Shaping a minibinder against a DUF86 domain-containing protein

A phenylalanine sits on a loop of our target, a DUF86 domain-containing protein, with the binder's hydrophobic side chains gathered around it. Further along the site, the target's helices present positively charged arginines. The binder is a three-helix miniprotein of 84 residues. Every structure here is a computed prediction, and every outcome is calculated from the modelled interface rather than measured.

Target sequence: MRDLKIYFHDILDSINLIEKYISGKKEQDFIDDIQLQDSVIRRLEIIGEAVKHIPESIRNQNLSIPWRQIAGLRDMLIHEYFGIKMSRVWKILIENLSELKNTIICLIVEKNDEDRY

Starting binder: MSEEEFRRKLREQARRAAREELREARETGRYIDSAFDIMLDMAADLGELQMLFGLDPDDPEDAERMLRYFEEVFRVYEELRAAQ

Here is the predicted structure of the unmutated complex.
């Protein structure tokens, strides 16, 4: 069984990569660039899968994060016939990743403190 | 599953799912404003949908039925939300 911190780092690393990939880009750049889309989608799939492994007790302490929607995005993305529009994916990147990132950073710090004591 | 059987199940299950989504919204303070957001919530439980409807998300006809279900859940959710 993987250690919980591994999932936190999978999420954090994936968000950091997405931020790097889209740095300086506008929505139309994302819509026009299939390679960029594929790169971002792979990171989102990793995030959504990792979120499924976060215990309910932790998720219940962080209710501002839409945990089910983040997990559901992964399931929508891996099945080709749901037809997700890239404009919707872009909106998620711009509006939701920052709060998730900050929450994950806090959780990593809390877990490191628990391991010390 | 026949289209008639699907429509019957869709009506029965959408009200239950919409109530559950509305209960979650009240608990978390995050209300749903689009069919897309309902789709994200419901997609986290695709295994339950596959069991309930016998649908395969990798079959295009079945995926379309799932999308119709998600749209109905959102429609009922809005109806219930407006009534409270």
């Amino acid at each position: 069984m993987r250690d919980l911190k591994i999932y936190f780092h999978d999420i954090l690393d994936s968000i950091n990569l997405i931020e790097k990939y889209i740095s300086g880009k506008k929505e139309q750049d994302f819509i026009d660039d299939i390679q960029l889309q594929d790169s971002v989608i792979r990171r989102l799939e990793i995030i959504g899968e990792a979120v499924k492994h976060i215990p309910e007790s932790i998720r219940n302490q962080n209710l501002s994060i839409p945990w089910r929607q983040i997990a559901g995005l992964r399931d929508m993305l891996i099945h080709e016939y749901f037809g997700i529009k890239m404009s919707r994916v872009w909106k998620i990147l711009i509006e939701n990743l920052s709060e998730l990132k900050n929450t994950i950073i806090c959780l990593i710090v809390e877990k490191n403190d628990e391991d010390r004591y | 599953m026949s289209e008639e059987e699907f429509r019957r199940k869709l009506r029965e299950q959408a009200r239950r799912a919409a109530r559950e989504e509305l209960r979650e919204a009240r608990e978390t303070g995050r209300y749903i404003d689009s069919a897309f957001d309902i789709m994200l919530d419901m997609a986290a439980d695709l295994g339950e949908l596959q069991m309930l409807f016998g649908l395969d998300p990798d079959d295009p006809e079945d995926a379309e039925r799932m999308l119709r279900y998600f749209e109905e859940v959102f429609r009922v959710y809005e109806e219930l939300r407006a009534a409270q």

Each round makes replacements in the running best, initially the starting binder, and is compared with it.

Q: Binder Asp59 lies in a loop and only grazes target Tyr81. What does D59F do?

A: Predicted affinity is lower, and the starting binder stays. The model cannot place the variant reliably, so contacts offer no explanation. An oily ring may be poorly suited to the edge of the interface.

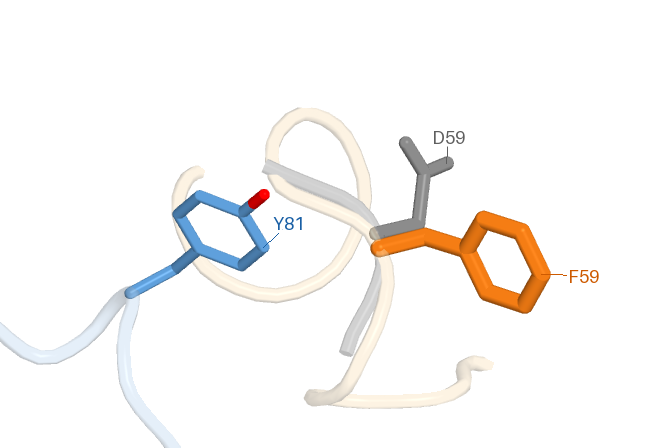
D59F beside target Tyr81, with the old side chain in gray, the new one in orange and target residues in blue. Each close-up shows one of several predicted models, with close polar atoms joined by dashes; the text follows the consensus of the predictions, so the two can differ.

Q: Binder Arg30, in another loop, hydrogen-bonds to the backbone of target Leu63 and rests against Pro66. How does R30W fare?

A: It comes out far behind in the prediction and is dropped. No dependable binding arrangement emerges. Rigid tryptophan probably cannot reproduce the backbone bond that long, flexible arginine makes.

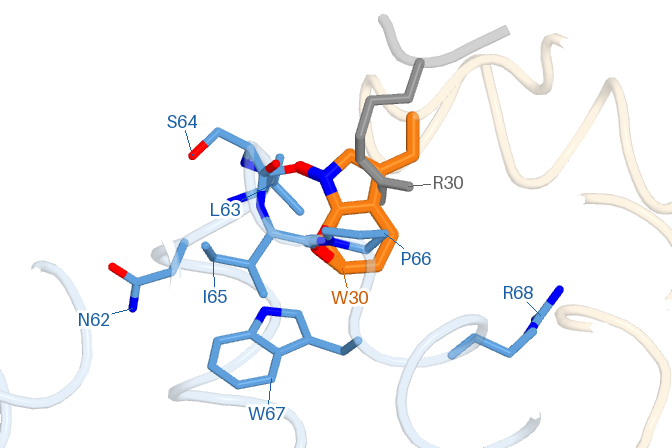
R30W with the target stretch from Asn62 to Arg68.

Q: On the binder's second helix, Phe36 touches target Ile84, Arg88 and Ile92, while Asp41 has a backbone hydrogen bond with target Arg68 and touches Gln69. Binder loop residue Pro57 meets target His79 and Phe82. What follows from F36M+D41Y+P57L?

A: The variant is much less likely to bind, by the model, and is discarded. Its position on the target is uncertain, and this round cannot assign blame to any one replacement.

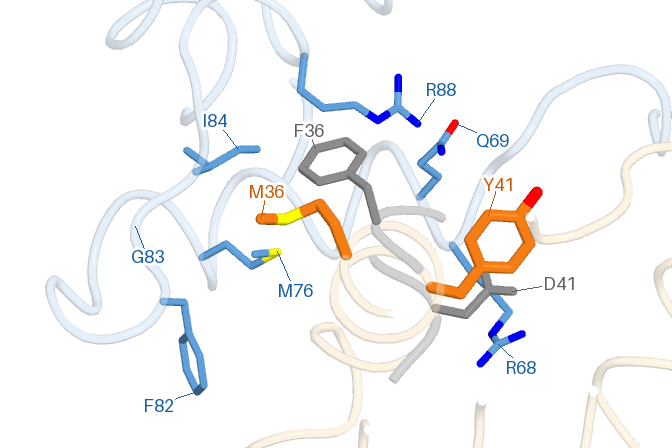
F36M and D41Y among target residues including Arg68, Gln69, Ile84 and Arg88.

Q: What about D41F alone, replacing the binder aspartate next to target Arg68 and Gln69?

A: This is expected to hurt badly, so Asp41 remains. The model finds no convincing complex. Trading a negative charge for a bulky ring beside a positive arginine is a plausible cause.

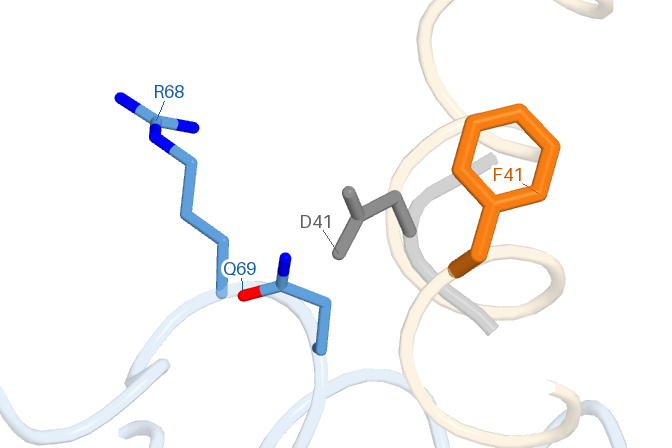
D41F next to target Arg68 and Gln69.

Q: Binder loop residue Asp58 hydrogen-bonds to target His79. Where does D58I leave us?

A: With much lower predicted affinity, and the same running best. The variant has no trustworthy placement. Isoleucine's side chain cannot form hydrogen bonds, so the link to the histidine is probably lost.

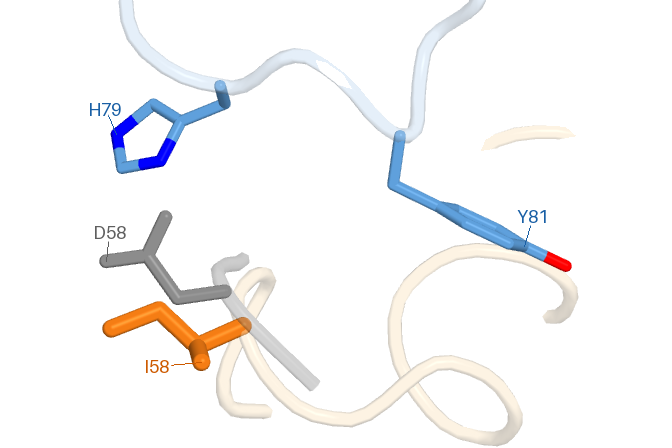
D58I with target His79 and Tyr81.

Q: Next door, binder Pro57 lies against target His79 and Phe82. What is the effect of P57A?

A: It comes out ahead in the prediction and becomes the running best. Ala57 touches the same target residues, so the contacts do not explain the gain. Removing proline's ring may let the loop settle more comfortably.

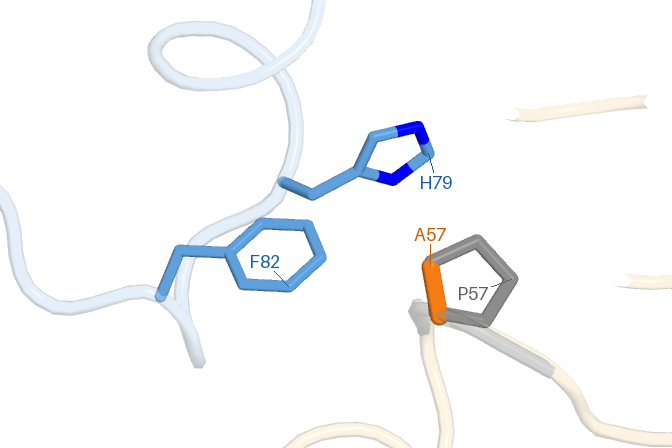
P57A with target His79 and Phe82.

Q: Binder Phe36 contacts target Ile84, Arg88 and Ile92. Ala44, on the same binder helix, touches target Arg68, and binder Asp59 brushes target Tyr81. How does F36V+A44W+D59Q compare?

A: Predicted affinity is higher, and all three replacements carry forward. Trp44 spreads across target Val51, Lys52, Arg59, Trp67, Arg68 and Ala71. Val36 keeps only target Arg88, and Gln59 still just brushes Tyr81. Binder Met39, Leu40 and Leu46 also gain contact with target Phe82, Arg88 and Met76, respectively. Tryptophan's broad ring suits the long, positive side chains of lysine and arginine, which makes it a tempting explanation, but its contribution is not isolated.

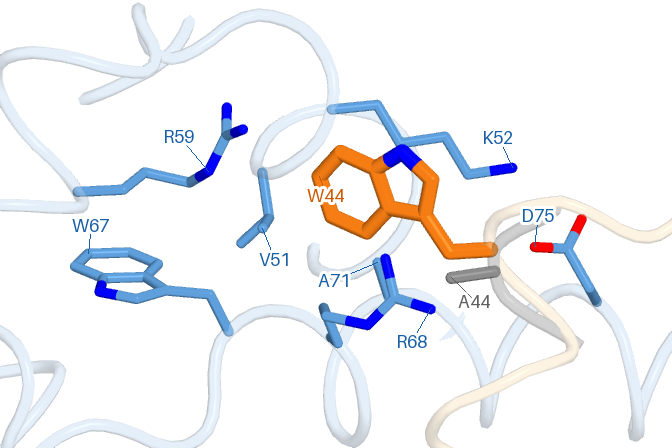
A44W among target residues including Val51, Lys52, Arg59, Trp67, Arg68 and Ala71.

Q: Phe70, on the binder's third helix, now scarcely reaches target Phe82. What does adding a hydroxyl through F70Y do?

A: The prediction is about level, and Phe70 stays. Tyr70 skims target Met76 and Phe82, while binder Val36 loses target Arg88 and binder Asp41 loses a hydrogen bond to target Gln69. Position 70 seems too peripheral for the hydroxyl to matter much.

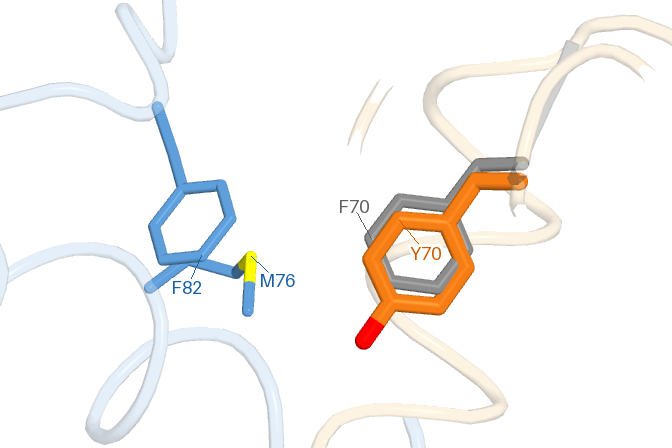
F70Y near target Met76 and Phe82.

Q: In the running best, binder Asp41 has its backbone bond with target Arg68, and both touches and hydrogen-bonds to Gln69. What happens with D41E?

A: The replacement is expected to help, and it is kept. Glu41 retains those interactions, lies against target Arg68 and forms a salt bridge with it. Binder Met39 and Leu40 lose target Phe82 and Met76, respectively. The extra methylene probably brings the acid within reach of the arginine's charge.

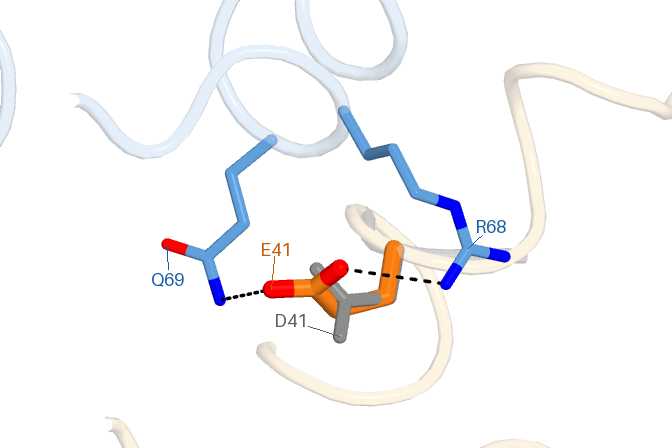
D41E with target Arg68 and Gln69.

Q: Leu67, on the binder's third helix, presses against target Phe82. How does L67F turn out?

A: Predicted affinity is far lower, so leucine stays. Phe67 still meets target Phe82, leaving no obvious explanation in the contacts. A larger, stiffer side chain may fit poorly among the binder residues around that ring.

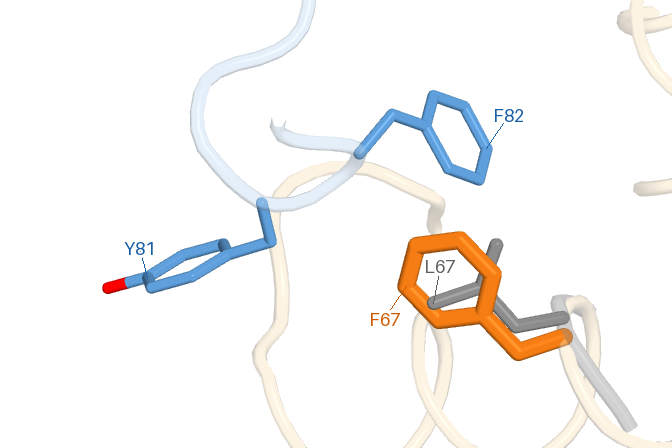
L67F beside target Tyr81 and Phe82.

Q: Binder Arg30 holds the target's Leu63 backbone and touches Pro66. Leu46, on the binder's second helix, meets target Phe82, and binder Gln59 grazes target Tyr81. What comes of R30V+L46M+Q59T?

A: The set comes out behind in the prediction and is not kept. Val30 loses the hydrogen bond and hardly reaches target Leu63, Met46 touches target His79 as well as Phe82, and Thr59 remains marginal. The lost bond is a reasonable suspect, though the three effects cannot be separated.

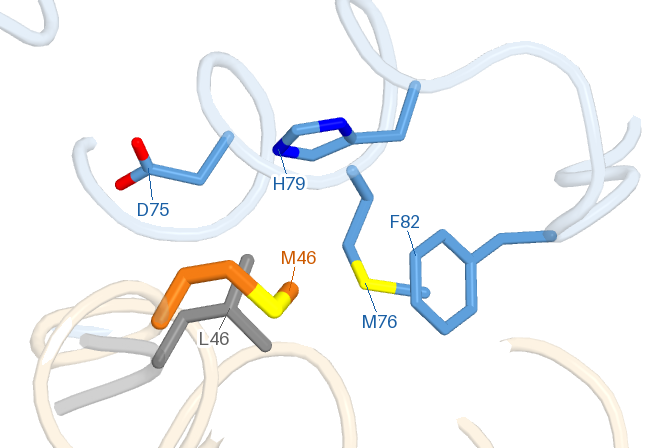
L46M with target Asp75, Met76, His79 and Phe82.

Q: Binder Glu41 has a salt bridge and a backbone bond with target Arg68, hydrogen-bonds to Gln69, and rests against both. What does E41F bring?

A: Binding becomes far less likely, by the model, and glutamate remains. No reliable complex is found. Every aromatic tried at this position has accompanied a large predicted loss, suggesting that this patch prefers an acid.

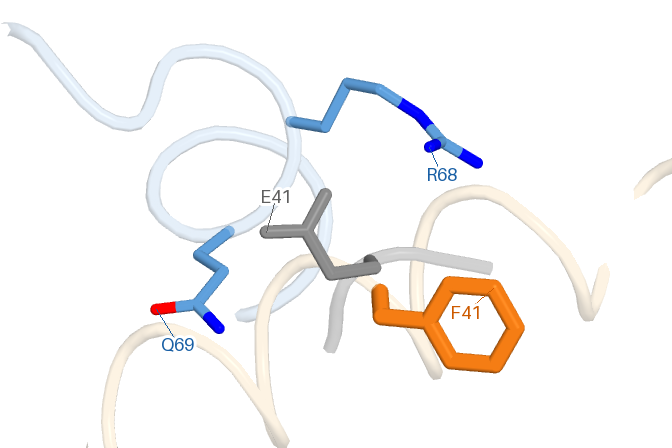
E41F, laid onto the earlier design's pose, with target Arg68 and Gln69.

Q: Ala63, on the binder's third helix, sits against target Tyr81. What should we expect from A63S?

A: It is expected to hurt a great deal and is set aside. Ser63 still touches the tyrosine, but contacts shift elsewhere. Binder Ala43 and Ala57 lose target Met76 and Phe82, respectively, while binder Leu40 and Phe70 pick them up. A hydroxyl may be costly in this hydrophobic spot, and serine also supports a helix less well than alanine.

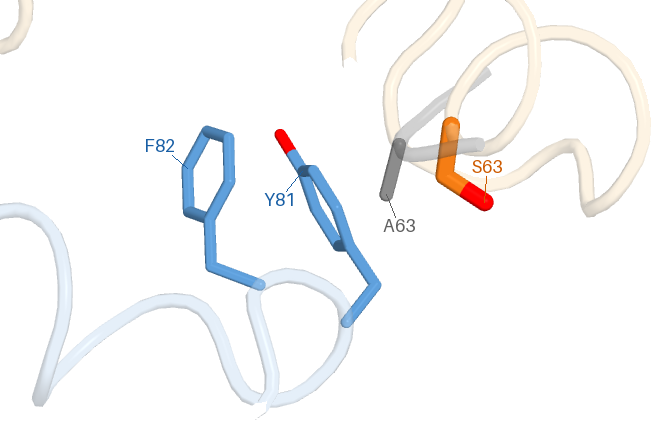
A63S beside target Tyr81 and Phe82.

Q: Glu24, on the binder's first helix, starts out in a salt bridge with target Arg68 but by now makes only faint contact. What does reversing its charge with E24R do?

A: The variant comes out ahead in the prediction and is the new running best. Arg24 lies against target Arg68 despite their like charges. That target arginine loses its salt bridge with binder Glu21 and gains one with binder Asp45. Binder Leu40 regains target Met76, while binder Glu41 gives up its packing against Arg68 and its hydrogen bond to Gln69. Nearby acids may offset the repulsion, but the contacts do not clearly explain the gain.

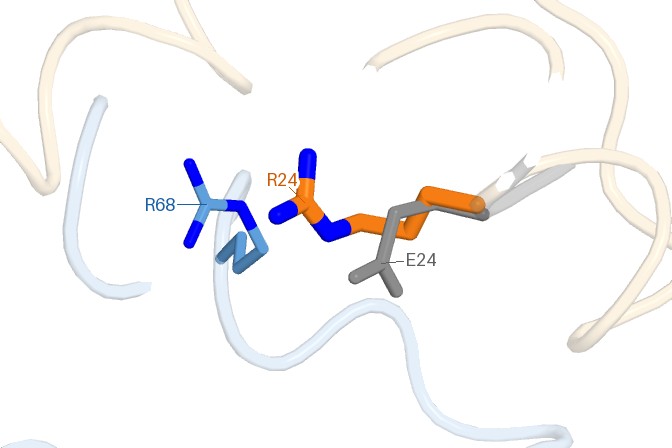
E24R beside target Arg68.

Q: Binder Leu46 still rests on target Phe82. How does L46F compare?

A: Predicted affinity is lower, and Leu46 is retained. Phe46 reaches target Asp75, Met76, His79 and Phe82, and binder Glu21 recovers its bridge to target Arg68. Wider contact need not mean a better fit: the ring may crowd the site or shield polar groups from water.

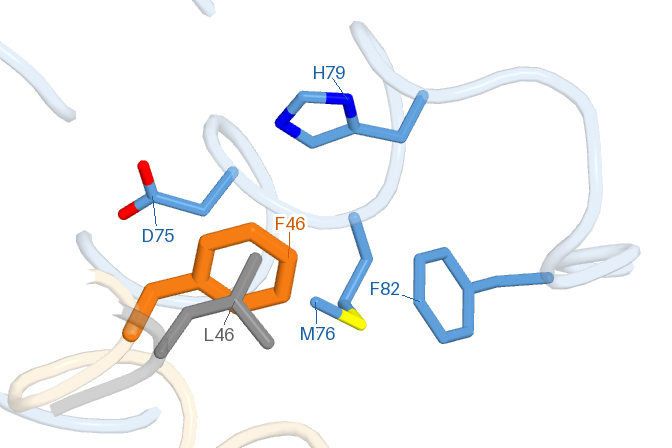
L46F among target Asp75, Met76, His79 and Phe82.

Q: Binder Arg30 bonds to the target's Leu63 backbone and touches Pro66. On the binder's third helix, Pro60 meets target Tyr81 and Leu67 meets target Phe82. What results from R30F+P60L+L67M?

A: By the model, this variant is less likely to bind, and it is dropped. Phe30 lies along target Leu63, Ser64, Ile65 and Pro66 without the hydrogen bond. Leu60 and Met67 keep their predecessors' partners, while binder Asp37 loses its backbone bond with target Gln69. Added packing may not repay the lost bonds, although no single replacement can be blamed.

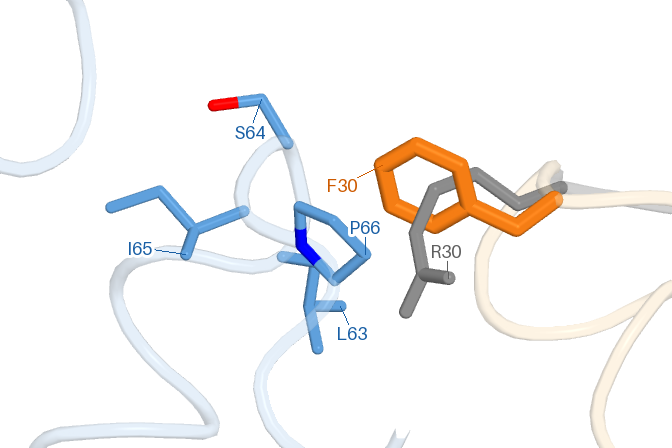
R30F along target Leu63, Ser64, Ile65 and Pro66.

Q: On the binder's second helix, Asp37 has a backbone bond with target Gln69 and a salt bridge with Arg88. Binder Leu40 touches target Gln69, Leu73, Met76 and Arg88, and binder Trp44 covers target Lys52, Arg59, Arg68 and Ala71. What about D37Q+L40F+W44D?

A: It falls far behind in the prediction, and the running best stands. The model cannot settle on a placement. Removing a charge, enlarging a central side chain and losing a broad ring could each contribute.

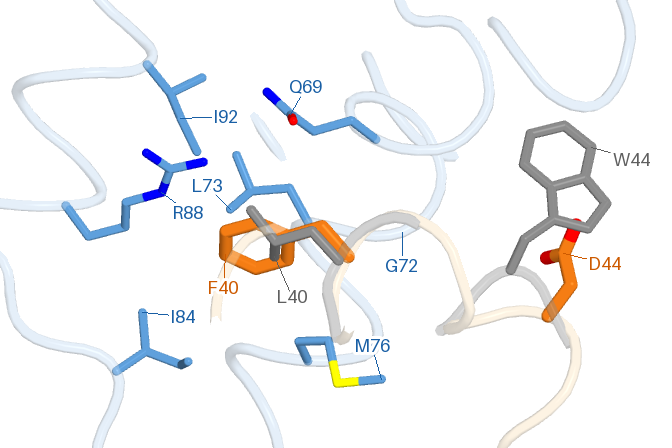
L40F and W44D with target residues including Gln69, Leu73, Met76 and Arg88.

The overall best design carries E24R+F36V+D41E+A44W+P57A+D59Q. Its predicted affinity is far higher than the starting binder's, and its interface is modelled with confidence.

Final binder: MSEEEFRRKLREQARRAAREELRRARETGRYIDSAVDIMLEMAWDLGELQMLFGLDADQPEDAERMLRYFEEVFRVYEELRAAQ

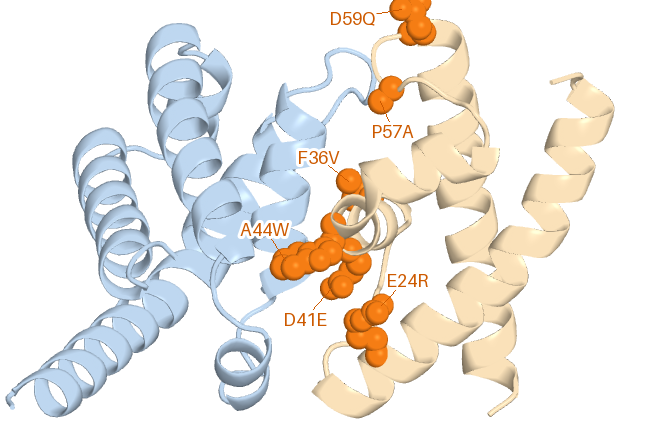
The whole final complex, with the target in pale blue, the binder in pale orange and the side chains that differ from the start as orange spheres.

So what does this target want? Along its helices, the predictions favor acids facing arginines: binder Glu41 and Asp45 at target Arg68, and binder Asp37 at target Arg88. The evidence is clearest at position 41, where glutamate beats aspartate. Among these acids, binder Met39, Leu40 and Ala43 cover target Met76, and Trp44, favored as part of a combination, lies against target Lys52, Arg59 and Arg68. In this setting, arginine is preferred to glutamate at binder position 24.

At the target's loops, the predictions favor keeping the hydrogen bonds from binder Arg30 to target Leu63 and from binder Asp58 to target His79. Around target Tyr81 and Phe82, they favor modest nonpolar side chains, with alanine at binder positions 57 and 63 and leucine at 46 and 67. They argue against a hydroxyl at 63, aromatic rings at 46, 59 or 67, and trading the polar interactions at 30, 41 or 58 for hydrophobic bulk.